# Reading the interface of a minibinder against a Streptomyces tautomerase

A glycine sits in a loop at the chosen site on this Streptomyces tautomerase. Having no side chain, it leaves its stretch of backbone open to approach. An isoleucine and two prolines follow it, and a helix precedes it. Facing this surface is a 65-residue minibinder.

Target sequence: MPFVRIDAHGTDSDRLDALGRAVHQALVETLGIPPGDRFTVLTGHDGTRSALRWGDYPGIHRDEGIVFVGITLRSGRTTERKQALYRRVAELAESYAGTEPRNVFVTLTENACADWSLGHGLAQYVS

Starting binder sequence: MSRKERLREYVRENFREYVEYLKENGSDSSDKIDILLEYFLDYAGGNSEDAEIVREVFEEEMAKQ

Here is the predicted structure of the unmutated complex.
Amino acid sequence: MPFVRIDAHGTDSDRLDALGRAVHQALVETLGIPPGDRFTVLTGHDGTRSALRWGDYPGIHRDEGIVFVGITLRSGRTTERKQALYRRVAELAESYAGTEPRNVFVTLTENACADWSLGHGLAQYVS
Amino acid sequence: MSRKERLREYVRENFREYVEYLKENGSDSSDKIDILLEYFLDYAGGNSEDAEIVREVFEEEMAKQ
């Protein structure tokens, strides 16, 4: 079960929801995540008390359309599956939300079964 | 219900939900069933009996396609 954080400019809930759907669908398709396992935080930044910052490394010219996608999941996925995930996130973000692929910034953080408490203060993945 | 019967139900329900989700979102499920199988074989955690249950459920559900 992955945990997703998405940060983008603007407060349009329809666009934020489209980004959320894009990432979830990519996870379902490329990693076999059960469709009901959707845990996502969507944050729009209007520039008042928060901001996004980006650079050009490694020669990618991003702009105000920047979308940061943080995905946390248990370790064990292959490089090939991760690469498919990144491609699919960019494709669906463009299709559903109009985000240009150059603006889709994804990090994936892997952890162990013991690093999750899904509720009740229990570690449900520890048997 | 036994642990093995709970596993069968869990795998079967998730298989059906997965296929339905892909249909609803315009995706072809035929090349993605192997991805779902990988997920559930990992869920079985190397337990040979559980892996056999997963494969049996997949065969049953694939036959209904």

Every structure and effect described here is a computed prediction, plausible but untested by experiment.

At the start, the binder's first helix sets Asn14 against target Pro34, Tyr18 against Val28, Gly32 and Pro35, Tyr21 against His24, Gln25, Val28 and Pro35, and Asn25 against Gln25. Binder Ser27, in a loop, hydrogen-bonds to target Glu29. From the second helix, Lys32 meets target Glu29, Ile35 meets Thr30, Leu31 and Arg81, Glu38 pairs with Arg81, and Tyr39 covers Gly32 and Pro34.

Substitutions always refer to the binder. Each variant is built on, and compared with, the working design, meaning the best one so far.

## 1. p.Leu36His/p.Tyr43Glu

The predicted verdict on p.Leu36His/p.Tyr43Glu is a gain. Leu36 only grazes target Gly32, whereas histidine hydrogen-bonds to its backbone. Tyr43 has no lasting partner, whereas glutamate forms a salt bridge with target Arg74. Both supply polar chemistry that complements the target, so either could be responsible. This variant becomes the working design.

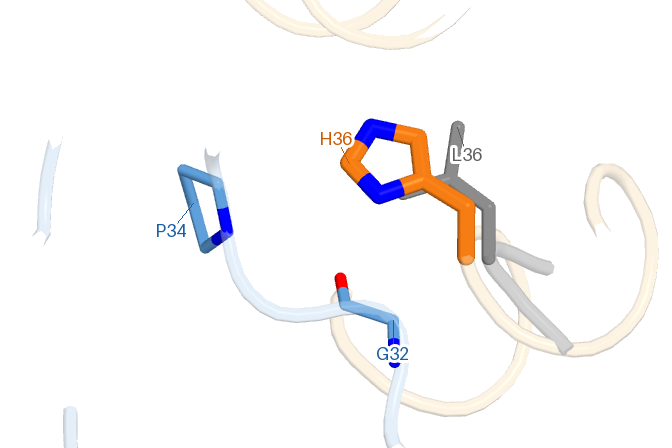
p.Leu36His beside target Gly32 and Pro34, with the old side chain gray, the new one orange and target residues blue. These views use one predicted model apiece and draw its polar contacts as dashes; the text goes by what most predictions agree on, which may be fewer bonds.

## 2. p.Tyr18Arg/p.Lys32Tyr

With p.Tyr18Arg/p.Lys32Tyr, affinity is expected to decrease sharply. Tyr18 lies against target Val28 and hydrogen-bonds to its backbone. Arginine leaves Val28, bonding to the Gly32 backbone and lying along Pro34 and Pro35. Binder position 32 still meets target Glu29. New contacts appear along the first helix, but the His36 hydrogen bond and Glu43 salt bridge vanish, suggesting an unfavorable shift across the interface. Neither substitution is kept.

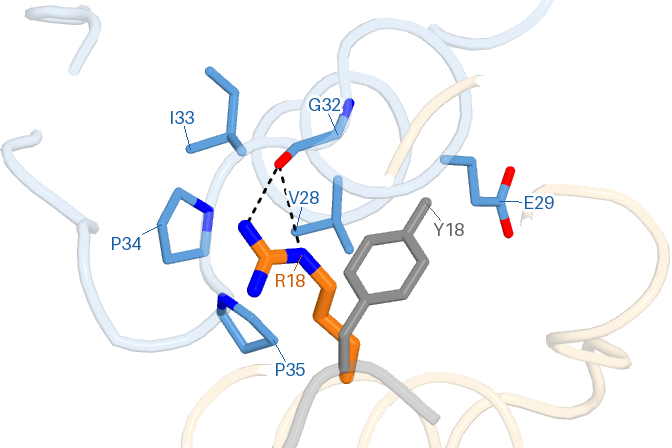
p.Tyr18Arg with target Val28, Gly32, Pro34 and Pro35.

## 3. p.Ser27Arg/p.Ser29Pro

The modelled grip of the p.Ser27Arg/p.Ser29Pro variant loosens greatly. In the working design, Ser27 hydrogen-bonds to target Glu29, while Ser29 has no regular target contact. The variant cannot be placed reliably, so its contacts are unknown. A bulky arginine or a backbone-restricting proline may disturb the binder's loop. Both serines stay.

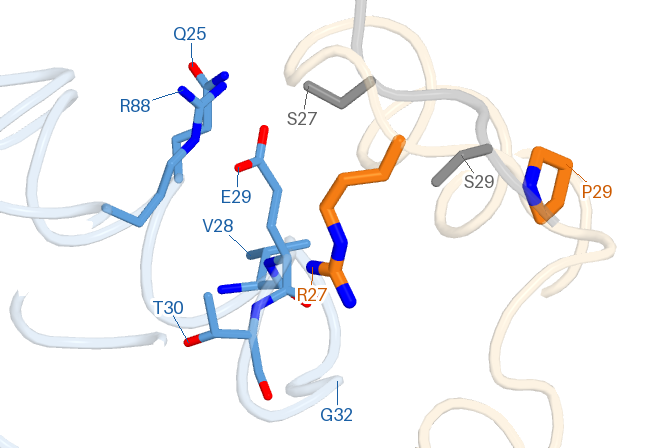
p.Ser27Arg/p.Ser29Pro laid onto the earlier design's pose, near target Gln25, Glu29 and Arg88.

## 4. p.Glu17Leu/p.Ile35Met

When you put p.Glu17Leu/p.Ile35Met into the binder, predicted affinity falls steeply. Beforehand, Glu17 skims target Pro35, and Ile35 rests against target Leu31 and Arg81. Afterward, no dependable binding arrangement emerges. The longer, more flexible methionine may fit less well than a branched side chain, but the leucine could also contribute. The pair is discarded.

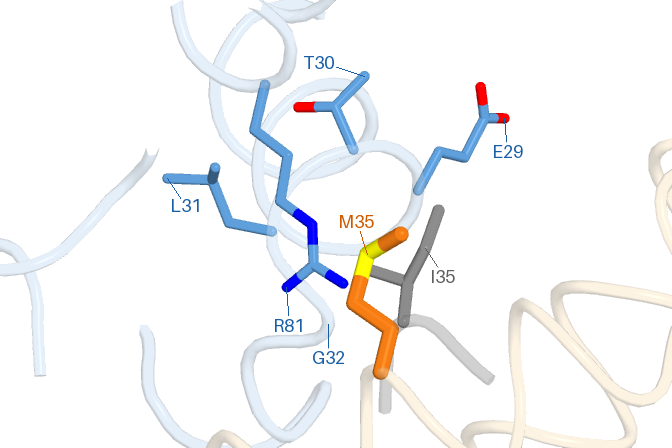
p.Ile35Met near target Thr30, Leu31 and Arg81.

## 5. p.Glu17Gln/p.Ser27Ala

p.Glu17Gln/p.Ser27Ala: essentially no change in predicted binding. Glutamine brushes target Pro35 as lightly as glutamate does. Alanine lacks the serine hydroxyl and gives up the hydrogen bond to target Glu29, which suggests that this bond is worth little, unless the glutamine compensates. The working design is unchanged.

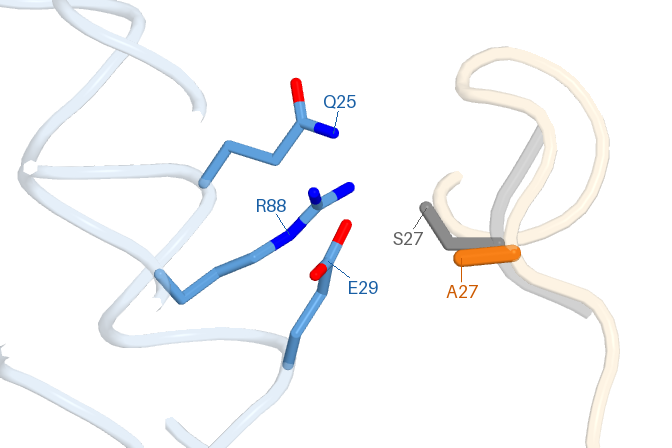
p.Ser27Ala with target Gln25, Glu29 and Arg88.

## 6. p.Tyr21Phe/p.Asn25Val/p.Ile35Val

For p.Tyr21Phe/p.Asn25Val/p.Ile35Val, the computed verdict is a gain. Each position keeps its target partners: His24, Gln25, Val28 and Pro35 for Phe21, Gln25 for Val25, and Leu31 and Arg81 for Val35. The contacts alone therefore do not explain the improvement. Removing polar groups at 21 and 25 may make burial cheaper, or the smaller valine at 35 may sit more comfortably. All three enter the working design.

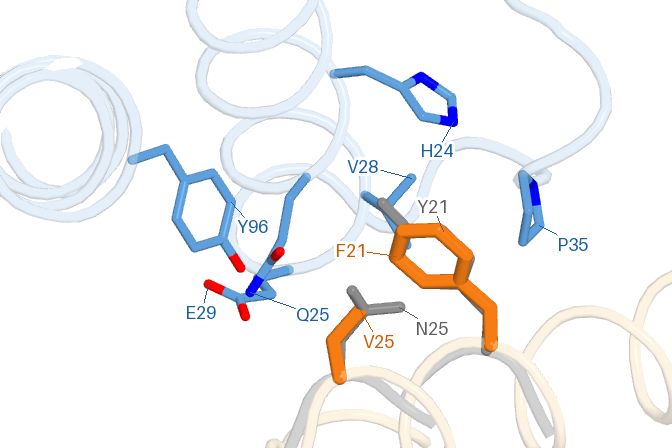
p.Tyr21Phe/p.Asn25Val against target His24, Gln25, Val28 and Pro35.

## 7. p.Tyr10Lys/p.Phe21His

Given p.Tyr10Lys/p.Phe21His, affinity is predicted to drop a long way. Neither residue at binder position 10 engages the target consistently. His21 hydrogen-bonds to target Gln25 and still touches Pro35, but loses His24 and Val28. Binder Val25 and His36 also lose their packing against target Gln25 and Pro34, respectively. The smaller, more polar ring probably covers this patch poorly, and the variant is dropped.

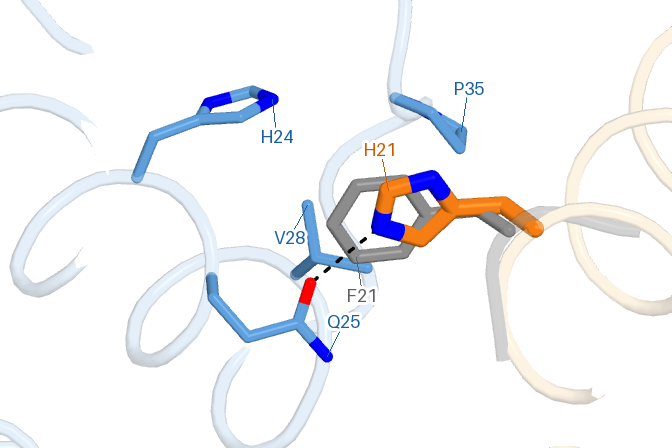
p.Phe21His facing target His24, Gln25, Val28 and Pro35.

## 8. p.Phe21Ser/p.Tyr39His

The predicted hold of p.Phe21Ser/p.Tyr39His on the target weakens severely. Phe21 normally spans the target's helix and Pro35, while Tyr39 covers target Gly32, Ile33 and Pro34. The variant's position is too uncertain to assign contacts. Shrinking both aromatic side chains plausibly removes too much packing surface, so the working design retains them.

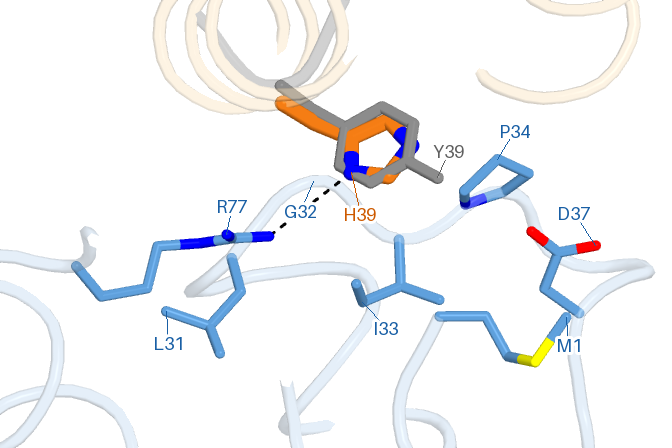
p.Tyr39His beside target Gly32, Ile33, Pro34 and Arg77.

## 9. p.Asn14Asp/p.Leu22Ile/p.Val35Arg

Introduce p.Asn14Asp/p.Leu22Ile/p.Val35Arg, and computed affinity falls. Position 14 stays against target Pro34, and position 22 loses a faint touch on target Glu29. Arg35 trades target Leu31 for Thr30 and brings its positive charge close to target Arg81. Repulsion is a reasonable explanation, though it is not isolated here. None of the three is carried forward.

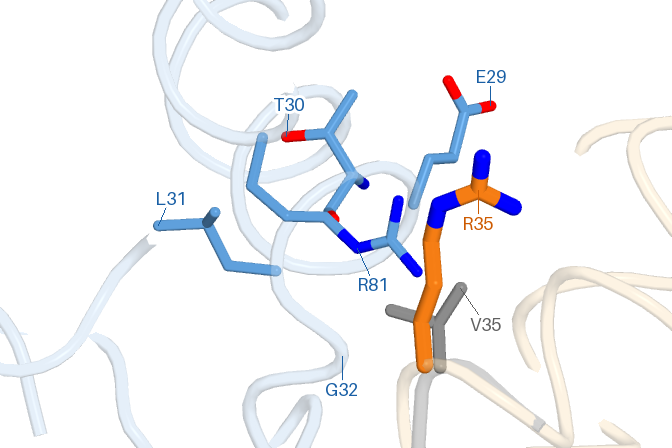
p.Val35Arg near target Thr30, Leu31 and Arg81.

## 10. p.Asn14Phe/p.Val25Thr

p.Asn14Phe/p.Val25Thr: a much worse binder, by prediction. Phe14 still meets target Pro34 and Thr25 still meets target Gln25, so the contacts leave this large loss unexplained. Phenylalanine adds bulk, and threonine replaces a methyl with a hydroxyl, but their effects cannot be separated. The working design stands.

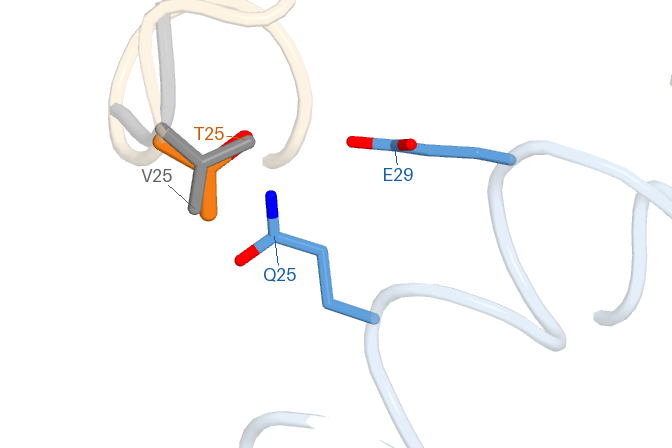
p.Val25Thr with target Gln25 and Glu29.

## 11. p.Tyr18Leu/p.Val35Phe

The modelled verdict on p.Tyr18Leu/p.Val35Phe is a heavy loss. No trustworthy complex is available to inspect. Leucine cannot reproduce the tyrosine's side-chain hydrogen bond to the target Val28 backbone, and phenylalanine may crowd the space that Val35 occupies beside target Leu31 and Arg81. Either could be damaging, and both are left behind.

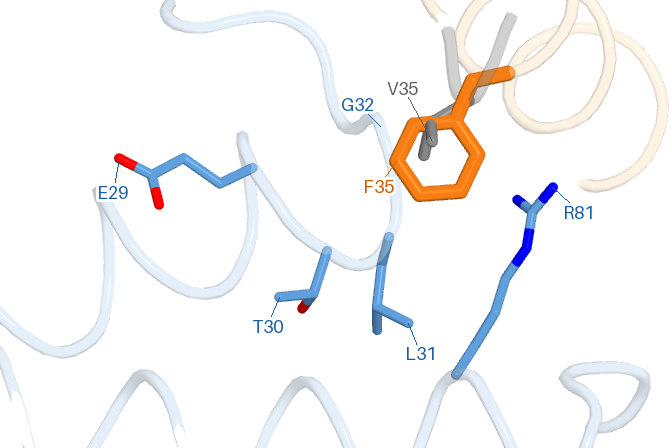
p.Val35Phe beside target Thr30, Leu31 and Arg81.

## 12. p.Glu38Arg/p.Tyr39Asp

In the event of p.Glu38Arg/p.Tyr39Asp, affinity is expected to decrease greatly. Reversing the charge at 38 removes the salt bridge to target Arg81, leaving the new arginine without a stable partner. Asp39 keeps target Gly32 and gains a salt bridge to Arg77, but uncovers Ile33 and Pro34. The new ion pair apparently cannot repay those losses. Glu38 and Tyr39 remain.

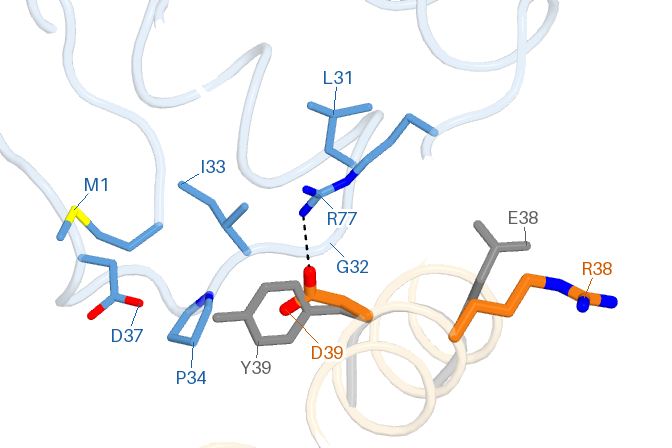
p.Glu38Arg/p.Tyr39Asp with target Gly32, Ile33, Pro34 and Arg77.

## 13. p.Val25His/p.Lys32His

The computed grip of the p.Val25His/p.Lys32His variant loosens. His25 keeps contact with target Gln25, and His32 adds a hydrogen bond to the backbone of target Glu29. Elsewhere, binder His36 comes away from target Pro34. The lost packing, or the greater polarity at 25, may outweigh the added bond. The variant is set aside.

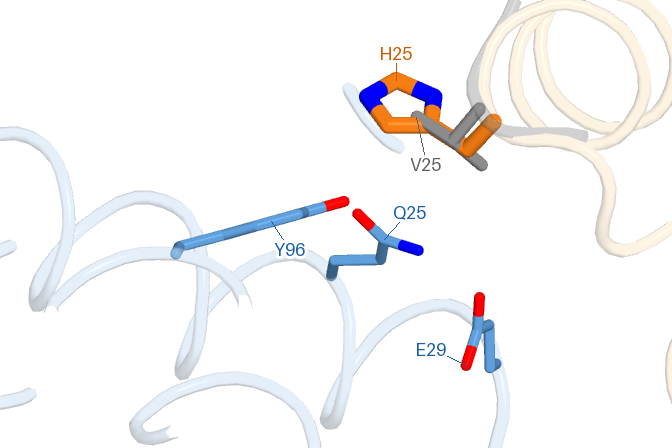
p.Val25His near target Gln25, Glu29 and Tyr96.

## 14. p.Val25Tyr/p.Tyr39Gly

When the binder takes on p.Val25Tyr/p.Tyr39Gly, predicted affinity plunges. Its placement on the target is unresolved. Glycine removes the ring that covers target Gly32, Ile33 and Pro34, and also tends to destabilize helices. Tyrosine adds considerable bulk where Val25 meets target Gln25. Both are plausible costs, and neither substitution is adopted.

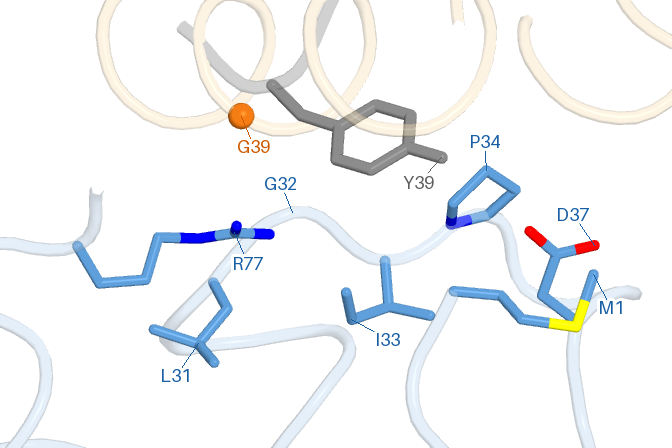
p.Tyr39Gly facing target Gly32, Ile33 and Pro34.

## 15. p.Glu38Lys/p.Tyr39Lys/p.Glu43Arg

p.Glu38Lys/p.Tyr39Lys/p.Glu43Arg: a far weaker predicted binder. The glutamates that pair with target Arg81 and Arg74 give way to positive residues, as does the tyrosine over the target loop. The new contacts cannot be read with confidence, but repulsion from this arginine-rich surface is a natural inference. The working design carries on without them.

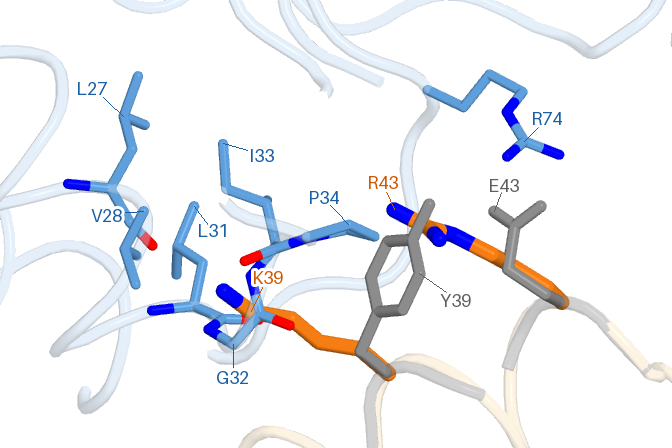
p.Tyr39Lys/p.Glu43Arg laid onto the earlier design's pose, near target Gly32, Pro34 and Arg74.

## 16. p.Glu17Ile/p.Phe21Tyr

The predicted verdict on p.Glu17Ile/p.Phe21Tyr is neutral. Ile17 makes fuller contact with target Pro35 than glutamate does, and Tyr21 keeps the phenylalanine's partners, target His24, Gln25, Val28 and Pro35. Either ring seems acceptable at 21, although small opposing effects of the two substitutions could cancel. Glu17 and Phe21 stay.

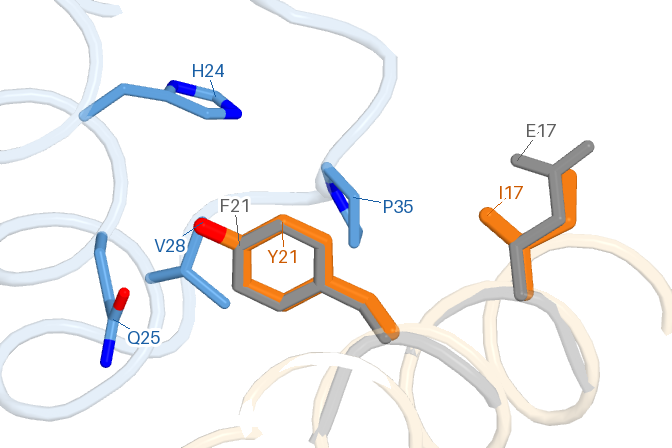
p.Glu17Ile/p.Phe21Tyr against target His24, Gln25, Val28 and Pro35.

## 17. p.Val25Leu/p.Val35Lys

With p.Val25Leu/p.Val35Lys, affinity is expected to decrease. Leu25 preserves the contact with target Gln25. Lys35, like arginine before it, exchanges target Leu31 for Thr30 and places positive charge beside Arg81. A salt bridge appears between binder Asp42 and target Arg77, but apparently does not compensate. The repeated pattern strengthens the case for repulsion at 35, and both valines are retained.

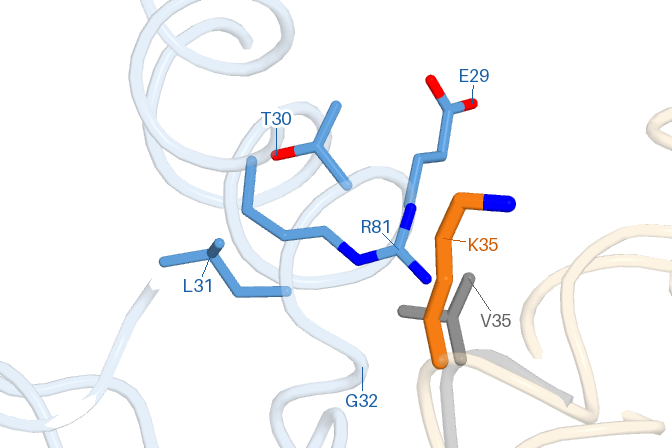
p.Val35Lys with target Thr30, Leu31 and Arg81.

## 18. p.Asn14Tyr/p.Ser27Leu/p.Glu43Tyr

The modelled hold of p.Asn14Tyr/p.Ser27Leu/p.Glu43Tyr slackens drastically. Tyr14 remains against target Pro34, Leu27 touches target Glu29 without a hydrogen bond, and Tyr43 scarcely reaches target Arg74. Binder Asp42 takes over the salt bridge to that arginine, while His36 loses its contact with Pro34. The cost may come from losing Glu43 or from bulk at 14 or 27. The variant is not kept.

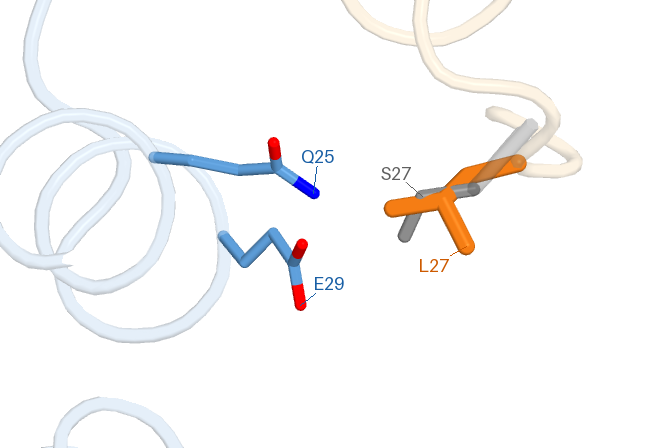
p.Ser27Leu beside target Gln25 and Glu29.

## 19. p.Asn14Gln/p.Ile33Tyr

When you put p.Asn14Gln/p.Ile33Tyr into the binder, predicted affinity rises. Gln14 touches target Pro34 more lightly than asparagine does, and binder position 33 has no persistent target contact before or after. The contacts do not account for the gain. Glutamine generally suits helices better than asparagine, so an effect on the binder's own fold is possible. Both substitutions join the working design.

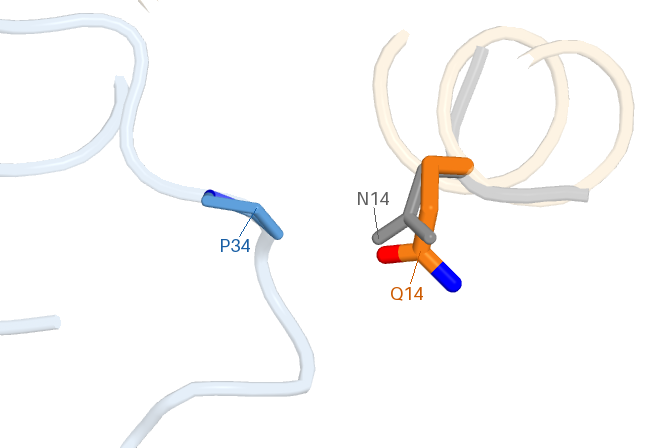
p.Asn14Gln next to target Pro34.

## The resulting design and the target's preferences

Variant 19 is the best overall. It is predicted to bind far better than the start, with a confidently modelled interface, and carries p.Asn14Gln/p.Tyr21Phe/p.Asn25Val/p.Ile33Tyr/p.Ile35Val/p.Leu36His/p.Tyr43Glu.

Final binder sequence: MSRKERLREYVREQFREYVEFLKEVGSDSSDKYDVHLEYFLDEAGGNSEDAEIVREVFEEEMAKQ

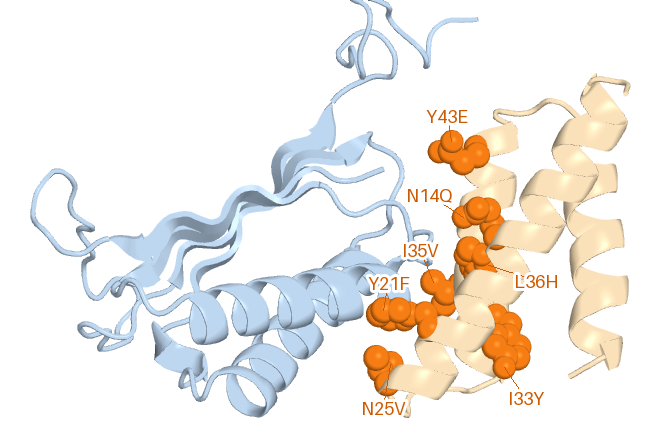
The whole final complex, with the target pale blue, the binder pale orange and side chains that differ from the start as orange spheres.

Because substitutions always arrive in groups, the preferences of individual positions are inferences. The predictions favor large aromatic side chains at binder positions 18, 21 and 39: tyrosine at 18 to reach the target Val28 backbone, phenylalanine or tyrosine at 21 across His24, Gln25, Val28 and Pro35, and tyrosine at 39 over Gly32, Ile33 and Pro34. Around these rings, they favor histidine at 36 to bond with the target Gly32 backbone, glutamates at 38 and 43 opposite target Arg81 and Arg74, and compact nonpolar residues such as valine at 25 and 35. Binder Ser27 and Lys32 attend target Glu29, although small size at 27 may matter more than its hydrogen bond.

The predictions disfavor positive charge at binder positions 35, 38, 39 and 43, aromatic rings at 14, and bulky side chains at 27 or 35. They also argue against exchanging the rings at 18, 21 or 39 for smaller or charged residues, even when the exchange brings a new hydrogen bond or salt bridge.